# An antibody Fv against swinepox virus dUTPase

The binder covered a patch of swinepox virus deoxyuridine 5'-triphosphate nucleotidohydrolase (dUTPase) where a short helix, strands and loops meet, mixing hydrophobic, polar and charged side chains. All structures and effects described here were computed, and none was confirmed by experiment.

Target: MSLYVKCVKLSNNAIIPNRSMSGSAGYDLYSAYSYTVKPYNRILVRTDICLMIPDKCYGRISPRSGLSLNYNIDIGGGVIDSDYRGEIGIVFINNGCSDFNIKVGDRIAQIIFERVEYPIMEEVKCLEDTERGNSGFGSSGM

Starting antibody: VH: QVQLVQSGAEVKKPGASVKVSCKAFGYNFISYDIHWVRQAPGQGLEWVGWIKTYDGKTNYAQKFQGRVTMTRDTSISTAYMELSRLRSDDTAVYYCAREDELSGSLDIWGQGTMVTVSS VL: DIQMTQSPSSVSASVGDRVTIACRASESIYIKLNWYQQRPGKAPQLLIYAADNLESGVPSRFSGSGSGTDFTLTINSLQPEDFATYYCQQNLKDPWTFGGGTKLEIK

Predicted structure:
């Protein structure tokens, strides 16, 4: 069954996230504006898109490996919940020693769509032993 | 300063293989992916594929699947393209080009390598 | 695959003229459209990226416009060095594809 993420563009500068090759986990995220990020500073990079992520999934905004390796770029925050309908913003962190310039249409991050479970938290006084853990067997034997 | 320098012209017979090299100067080789683009005499540009210089992952145009192999040697900052089972319509200038990380444009090109396939 | 169509295939013009070259994509490529200049016997050179951004060192007489499927390259006040072949190219999706080229000739 095909899984869909609906995307809305908020401006003509926006680009729908895409994968450049099959087999990549991440979908490229593109800047809708120009920025100069000073050394050791962070900014919010706007994409001018909104996403509808399917239930039981979330989006994780991640650094692109080339930018991390070559320019010491990192991404802050980055969890996009399935019920979030606001603009997708990228907390772009320049851990390098030089200005980093971003232009409209630059690929500055990626988003990975991941399945997630929402267990009910149950407080207990102790955990049952496991066969692998502290010489017990698997969880509670339930 | 920043440049890509390719190996010299090659003349091959049909059925042979050719391996073209592309050496990077003036920048960190593993930071930028390399594309290969060819141009038959009097014709336009045709994308052959790319190689990720960091990990060696490749993607080839379907026309070349099974006949092209792209590799790299990071210790000498060099990318390679090998094309096998050559035929006369493979006669072309083969270019390597560097992909800009941000825009994805091909911002630096090698000088080209003429490969002639003649019976 | 995204097909790129350029028109015209050739154009004859004089120094000082204004020339416009069109490029059409078979589906939306947003602004992921690049223009390359290839002088005779030379490798292509990047001219414009992301539809309208001039590469460093490219003269201001060059400009690009468009988004989606329809793009143009404009050369104002042609110079002798501008007589070359121009290619558009999309870099949204693999396989990357080029237009067929537009040969700009001195009349």
């Amino acid at each position: 069954m095909s899984l869909y993420v609906k995307c809305v563009k908020l401006s003509n500068n926006a680009i729908i996230p895409n994968r450049s090759m099959s087999g990549s986990a991440g979908y490229d995220l593109y800047s809708a504006y120009s920025y100069t990020v000073k050394p050791y500073n962070r900014i919010l990079v706007r994409t001018d898109i909104c996403l509808m992520i399917p239930d039981k999934c979330y989006g994780r905004i991640s650094p692109r490996s080339g930018l991390s390796l070559n320019y010491n770029i990192d991404i802050g925050g980055g969890v996009i919940d399935s019920d979030y309908r606001g603009e997708i913003g990228i907390v772009f962190i320049n851990n390098g020693c030089s200005d980093f310039n971003i232009k409209v249409g630059d690929r500055i991050a990626q988003i990975i769509f991941e399945r997630v479970e929402y267990p009910i938290m149950e407080e207990v006084k102790c955990l049952e032993d496991t066969e692998r853990g502290n010489s017990g067997f698997g969880s509670s034997g339930m | 300063q920043v440049q890509l320098v390719q190996s010299g012209a090659e003349v091959k017979k049909p059925g042979a293989s050719v391996k073209v090299s592309c050496k990077a100067f003036g920048y960190n080789f593993i930071s930028y992916d390399i594309h290969w683009v060819r141009q038959a005499p009097g014709q336009g540009l045709e994308w052959v594929g790319w190689i990720k210089t960091y990990d060696g992952k490749t993607n080839y145009a379907q026309k070349f699947q099974g006949r092209v192999t792209m590799t790299r040697d990071t210790s000498i900052s060099t990318a390679y393209m090998e094309l096998s089972r050559l035929r006369s319509d493979d006669t072309a200038v083969y270019y390597c080009a560097r992909e800009d990380e941000l825009s994805g444009s091909l911002d630096i090109w090698g000088q080209g390598t003429m490969v002639t396939v003649s019976s | 695959d995204i097909q790129m169509t350029q028109s015209p295939s050739s154009v004859s013009a004089s120094v000082g003229d204004r020339v416009t070259i069109a490029c059409r994509a078979s589906e939306s490529i947003y602004i992921k459209l690049n223009w390359y200049q290839q002088r005779p016997g030379k490798a292509p050179q990047l001219l414009i990226y992301a539809a309208d951004n001039l590469e460093s060192g490219v003269p201001s007489r060059f400009s690009g416009s468009g988004s989606g499927t329809d793009f143009t390259l404009t050369i104002n006040s042609l110079q002798p060095e501008d007589f070359a072949t121009y290619y558009c190219q999309q870099n949204l999706k693999d396989p990357w594809t080029f237009g067929g080229g537009t040969k700009l000739e001195i009349k």

H: and L: mark the antibody's heavy and light chains, each numbered sequentially; unprefixed residues are the target's. Each variant was built from and compared with the best design so far, called the parent.

1. H:Ser31 to Ile, H:Asn59 to Met, H:Glu99 to Asp and H:Leu102 to Arg together lowered computed binding. In the parent's CDR-H3, H:Leu102 lay against Leu67, Phe100 and Asp106, and H:Glu99 formed a salt bridge with Arg107. The variant could not be placed reliably, but arginine plausibly suited a partly hydrophobic site beside Arg107 poorly.

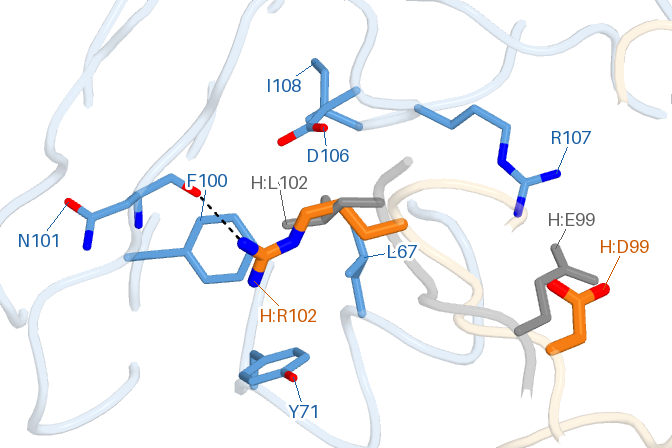
H:Leu102 to Arg and H:Glu99 to Asp near Leu67, Phe100 and Arg107, with old side chains gray, new ones orange and target residues blue. Dashes in these pictures mark polar contacts in a single prediction; only those that persist from model to model count as bonds in the text.

2. With H:Ser31 to Gln and H:Lys57 to Ser, computed binding stayed about level. Glutamine kept serine's hydrogen bonds from CDR-H1 to Asn70, while H:Ser57 in CDR-H2 gave up lysine's packing against Met21. The parent was retained.

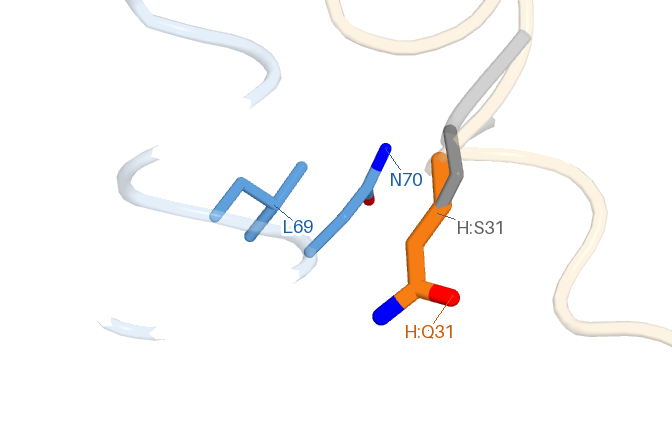
H:Ser31 to Gln beside Leu69 and Asn70.

3. The variant carrying H:Glu101 to Tyr and L:Lys93 to Gln was expected to be a much weaker binder. H:Glu101 had rested on the helix at Gly66 and Leu67, its backbone hydrogen-bonded to Arg64 and Arg107, whereas L:Lys93 only grazed Asn18. No dependable structure emerged, but removing an acid near two arginines seemed the likelier cause.

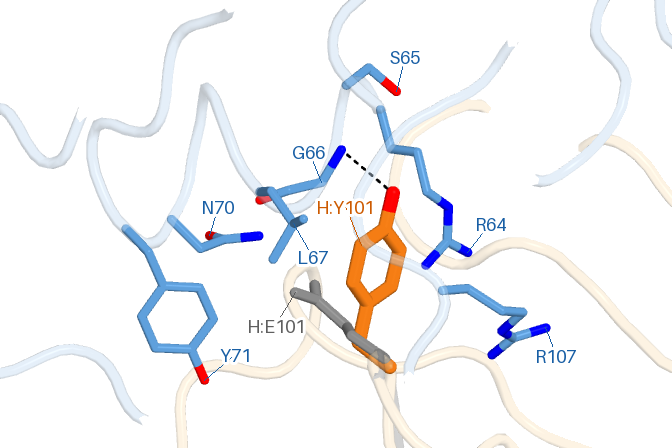
H:Glu101 to Tyr among Arg64, Gly66, Leu67 and Arg107.

4. H:Gly104 to Trp and L:Asp94 to Trp sent computed binding sharply down. The glycine had just brushed Arg107, and the CDR-L3 aspartate Ser20 and Met21. Either bulky ring may have crowded the interface, though the complex was too uncertain to tell.

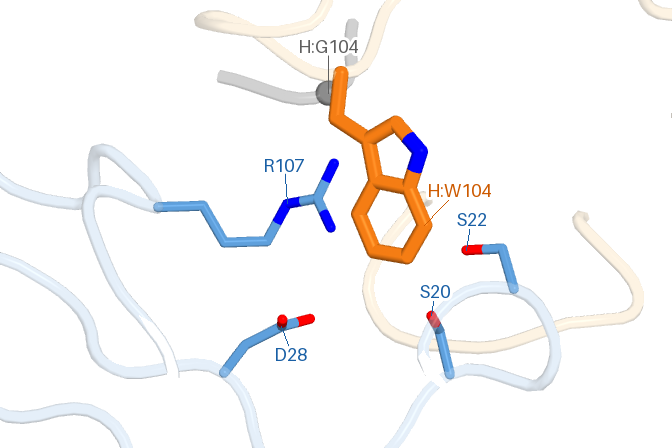
H:Gly104 to Trp near Ser20, Ser22 and Arg107.

5. After H:Ser103 to Thr and L:Lys93 to Gln, computed binding went up, and this variant became the parent. The contacts did not explain why: threonine skimmed Asp106 as serine had, and glutamine made no lasting contact. Since L:Gln93 was tolerated here, suspicion for variant 3 fell further on H:Tyr101.

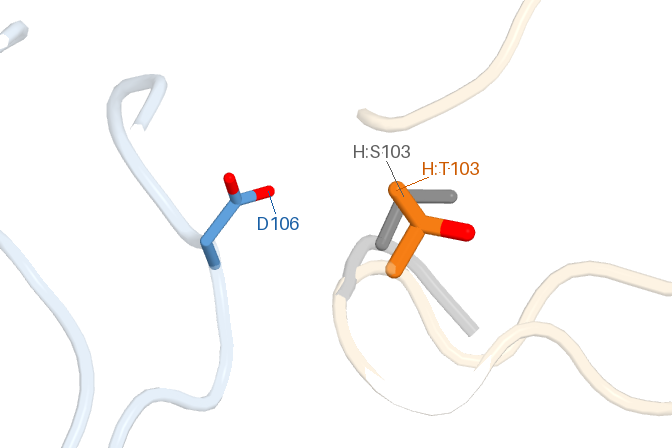
H:Ser103 to Thr next to Asp106.

6. Pairing H:Glu101 to Tyr with L:Ala50 to Phe cut computed binding steeply. In this parent the glutamate formed a salt bridge with Arg64, which tyrosine cannot supply; L:Ala50 in CDR-L2 had no regular partner. As in variant 3, the binding mode was unresolved, pointing to the shared tyrosine without isolating it.

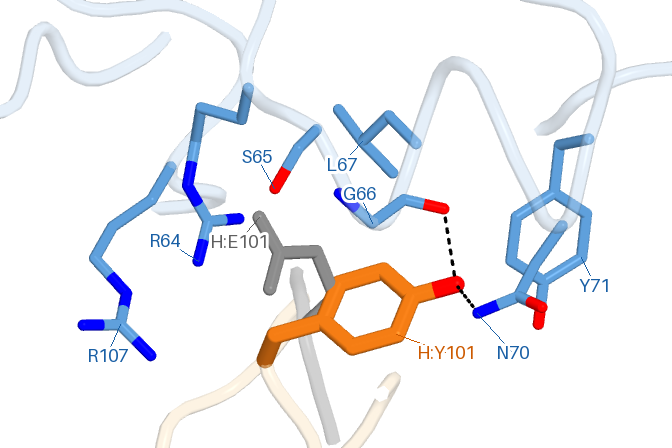
H:Glu101 to Tyr beside Arg64, Leu67 and Arg107.

7. H:Lys52 to Leu, on its own, was expected to give a weaker binder. This CDR-H2 lysine had no persistent contact, and leucine reached Met21, while H:Ser31 stopped packing against Asn70. The added hydrophobic contact apparently did not repay that shift or the lost charge.

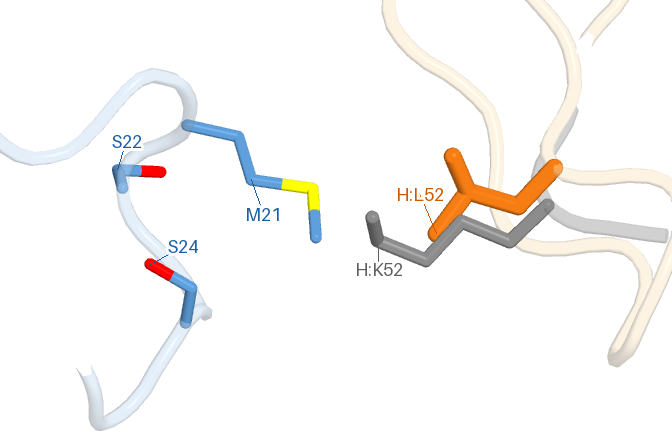
H:Lys52 to Leu near Met21, Ser22 and Ser24.

8. H:Glu99 to Tyr brought computed binding down. The ring packed against Met21, but the salt bridge to Arg107 disappeared, as did backbone hydrogen bonds from H:Asp100 to Arg107 and from H:Ser31 to Asn70. Pairing with the arginine seemed worth more than covering the methionine.

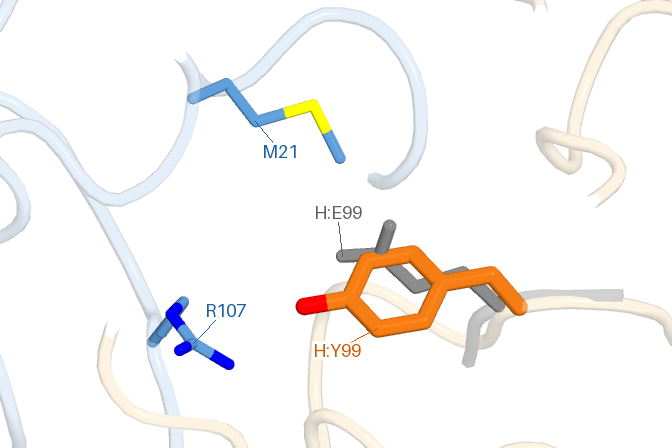
H:Glu99 to Tyr with Met21 and Arg107.

9. This variant combined H:Lys57 to Tyr, H:Asn59 to Tyr, H:Leu102 to Asn and L:Asp94 to Tyr, and computed binding dropped heavily. The tyrosines replaced residues along the loop containing Met21, and a polar amide replaced the leucine against Leu67 and Phe100. Without a trustworthy structure, crowding and lost hydrophobic packing both remained possible causes.

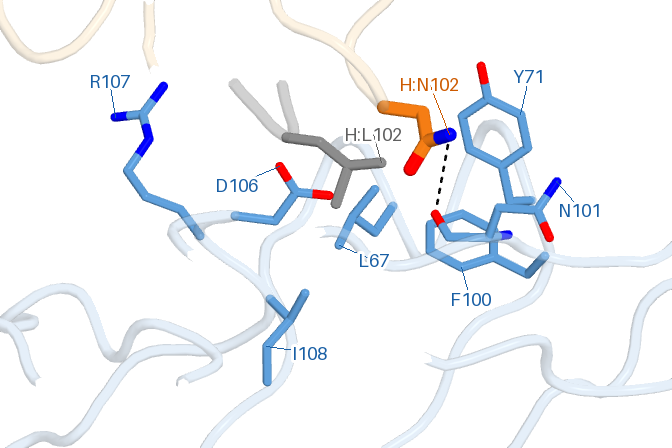
H:Leu102 to Asn near Leu67, Phe100 and Asp106.

10. L:Leu92 to Gln with L:Asp94 to Leu was predicted to make a far weaker binder. In CDR-L3, the backbone of L:Leu92 had hydrogen-bonded to Asn18, and L:Asp94 had leaned on Met21. Both contacts could in principle have survived, and the variant's uncertain placement left the loss unexplained.

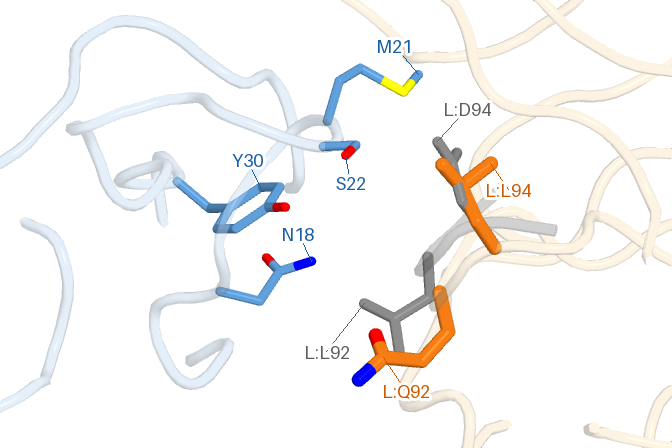
L:Leu92 to Gln and L:Asp94 to Leu near Asn18 and Met21.

11. H:Ile30 to Leu, H:Ser31 to Val, H:Thr103 to Ser and L:Asn91 to Asp left computed binding essentially unchanged, so the parent stayed. Valine still touched Asn70 but lost serine's hydrogen bonds, and the other substituted residues remained peripheral. New hydrogen bonds from H:Asn28 to Asn70 and from H:Lys52 to the Ser22 backbone may have compensated.

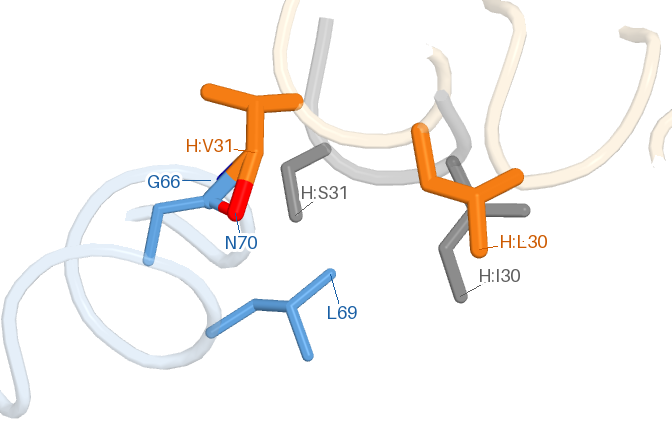
H:Ser31 to Val and H:Ile30 to Leu beside Leu69 and Asn70.

12. The single substitution L:Tyr30 to Ser caused a large fall in computed binding. This CDR-L1 ring had covered Lys9, Ile15 and Ile16. Serine was probably too small and polar to replace it, and the antibody no longer had a well-defined position.

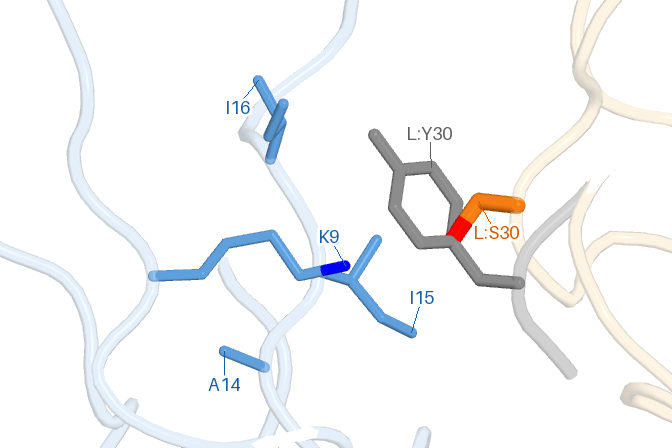
L:Tyr30 to Ser by Lys9, Ile15 and Ile16.

13. With H:Phe29 to Lys, H:Gly104 to Asp, L:Leu92 to Phe and L:Asp94 to Glu, the design was expected to be a much stronger binder, and it became the parent. H:Lys29 reached Asn70 and hydrogen-bonded to Tyr71, where phenylalanine had made no consistent contact. H:Asp104 added a salt bridge to Arg107. L:Phe92 kept the backbone bond to Asn18 and spread over Ile15, Ile16 and Asn18, while L:Glu94 met Ser20 instead of Met21. H:Ser31 and H:Tyr32 lost side-chain hydrogen bonds to the helix. The new charge pairing and packing plausibly outweighed those losses, but no substitution could be credited alone.

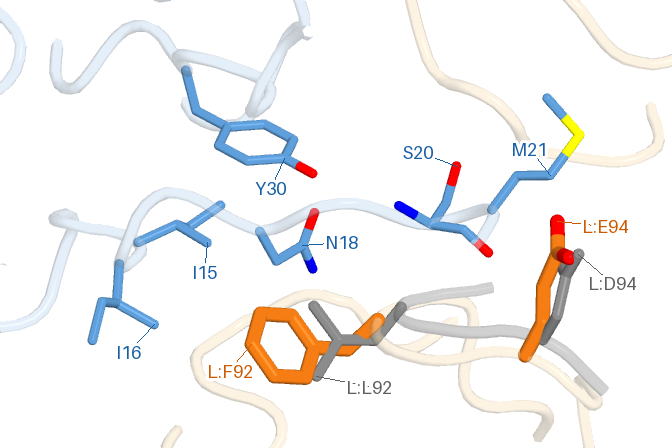
L:Leu92 to Phe and L:Asp94 to Glu along Ile15, Ile16, Asn18 and Ser20.

14. H:Thr58 to Val, H:Leu102 to Ile, H:Asp104 to Tyr and L:Phe92 to Ser greatly reduced computed binding. They removed an acid paired with Arg107 and a ring covering Ile15 and Ile16, and reshaped the side chain against Leu67; H:Thr58 had hardly met the target. No convincing complex was available to separate these effects.

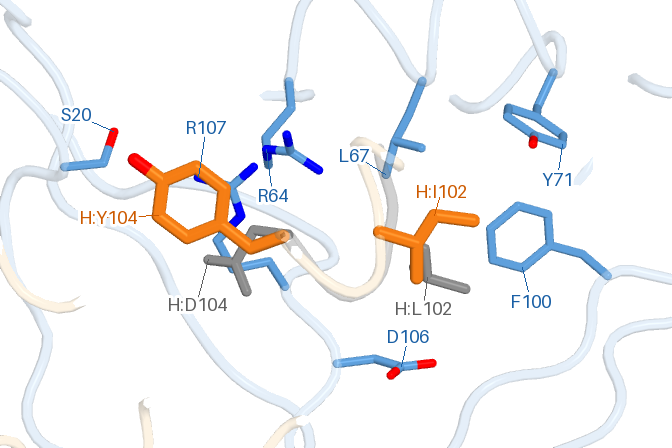
H:Leu102 to Ile and H:Asp104 to Tyr near Leu67, Phe100 and Arg107.

15. L:Tyr30 to Ile was expected to yield a much weaker binder. As with serine, the antibody's placement became doubtful. Hydrophobicity alone therefore seemed insufficient: spanning Lys9, Ile15 and Ile16 may take tyrosine's reach and flat face.

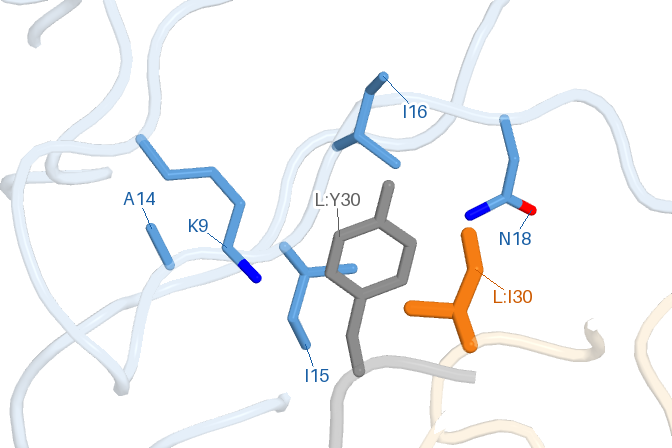
L:Tyr30 to Ile by Lys9, Ile15 and Ile16.

16. H:Ile30 to Ser raised computed binding and was carried forward. Serine preserved the backbone hydrogen bond to Asn70 while giving up isoleucine's packing against Leu69. No new contact accounted for the gain, though a small polar residue may sit more comfortably here.

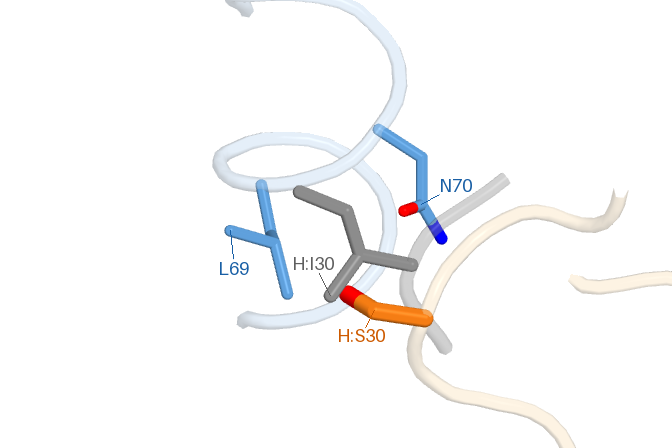
H:Ile30 to Ser beside Leu69 and Asn70.

17. With H:Leu102 to Pro, computed binding went down. Proline retained leucine's contacts, but neighboring H:Glu101 lost its backbone hydrogen bonds to Arg64 and Arg107. The rigid ring probably altered the loop's shape, at a cost that gains elsewhere, including a hydrogen bond from H:Lys29 to Tyr71, did not cover.

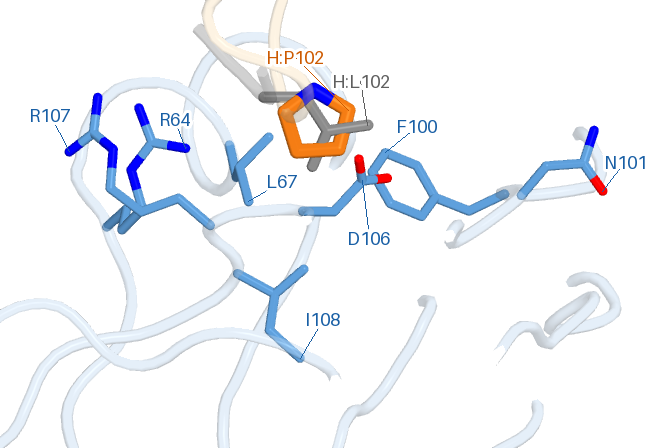
H:Leu102 to Pro among Arg64, Leu67, Phe100 and Arg107.

The best design was variant 16, predicted to bind much more strongly than the start, with a confidently modelled interface. It carried H:Phe29 to Lys, H:Ile30 to Ser, H:Ser103 to Thr, H:Gly104 to Asp, L:Leu92 to Phe, L:Lys93 to Gln and L:Asp94 to Glu.

Final antibody: VH: QVQLVQSGAEVKKPGASVKVSCKAFGYNKSSYDIHWVRQAPGQGLEWVGWIKTYDGKTNYAQKFQGRVTMTRDTSISTAYMELSRLRSDDTAVYYCAREDELTDSLDIWGQGTMVTVSS VL: DIQMTQSPSSVSASVGDRVTIACRASESIYIKLNWYQQRPGKAPQLLIYAADNLESGVPSRFSGSGSGTDFTLTINSLQPEDFATYYCQQNFQEPWTFGGGTKLEIK

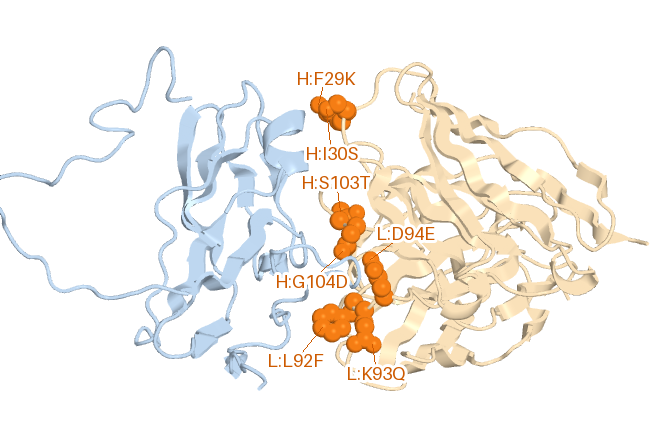
The final complex, with the target pale blue, the binder pale orange and side chains that differ from the start as orange spheres.

Against this target, the predictions favored an acidic CDR-H3 around a hydrophobic center: H:Glu99 and H:Asp104 paired with Arg107, H:Glu101 with Arg64, and H:Leu102 against Leu67 and Phe100. Over Ile15 and Ile16 they favored aromatic rings, with direct evidence for L:Tyr30; support for L:Phe92, like that for H:Asp104, came only from combined substitutions. At Asn70 and Tyr71 they favored a polar CDR-H1, with H:Lys29 packing and small H:Ser30 bonding through its backbone.

The predictions argued against shrinking L:Tyr30, trading CDR-H3 acids for tyrosine, or replacing H:Leu102, although only proline was tested there alone. Extra hydrophobic packing on Met21 also looked best avoided, since both single substitutions that added it lowered computed binding.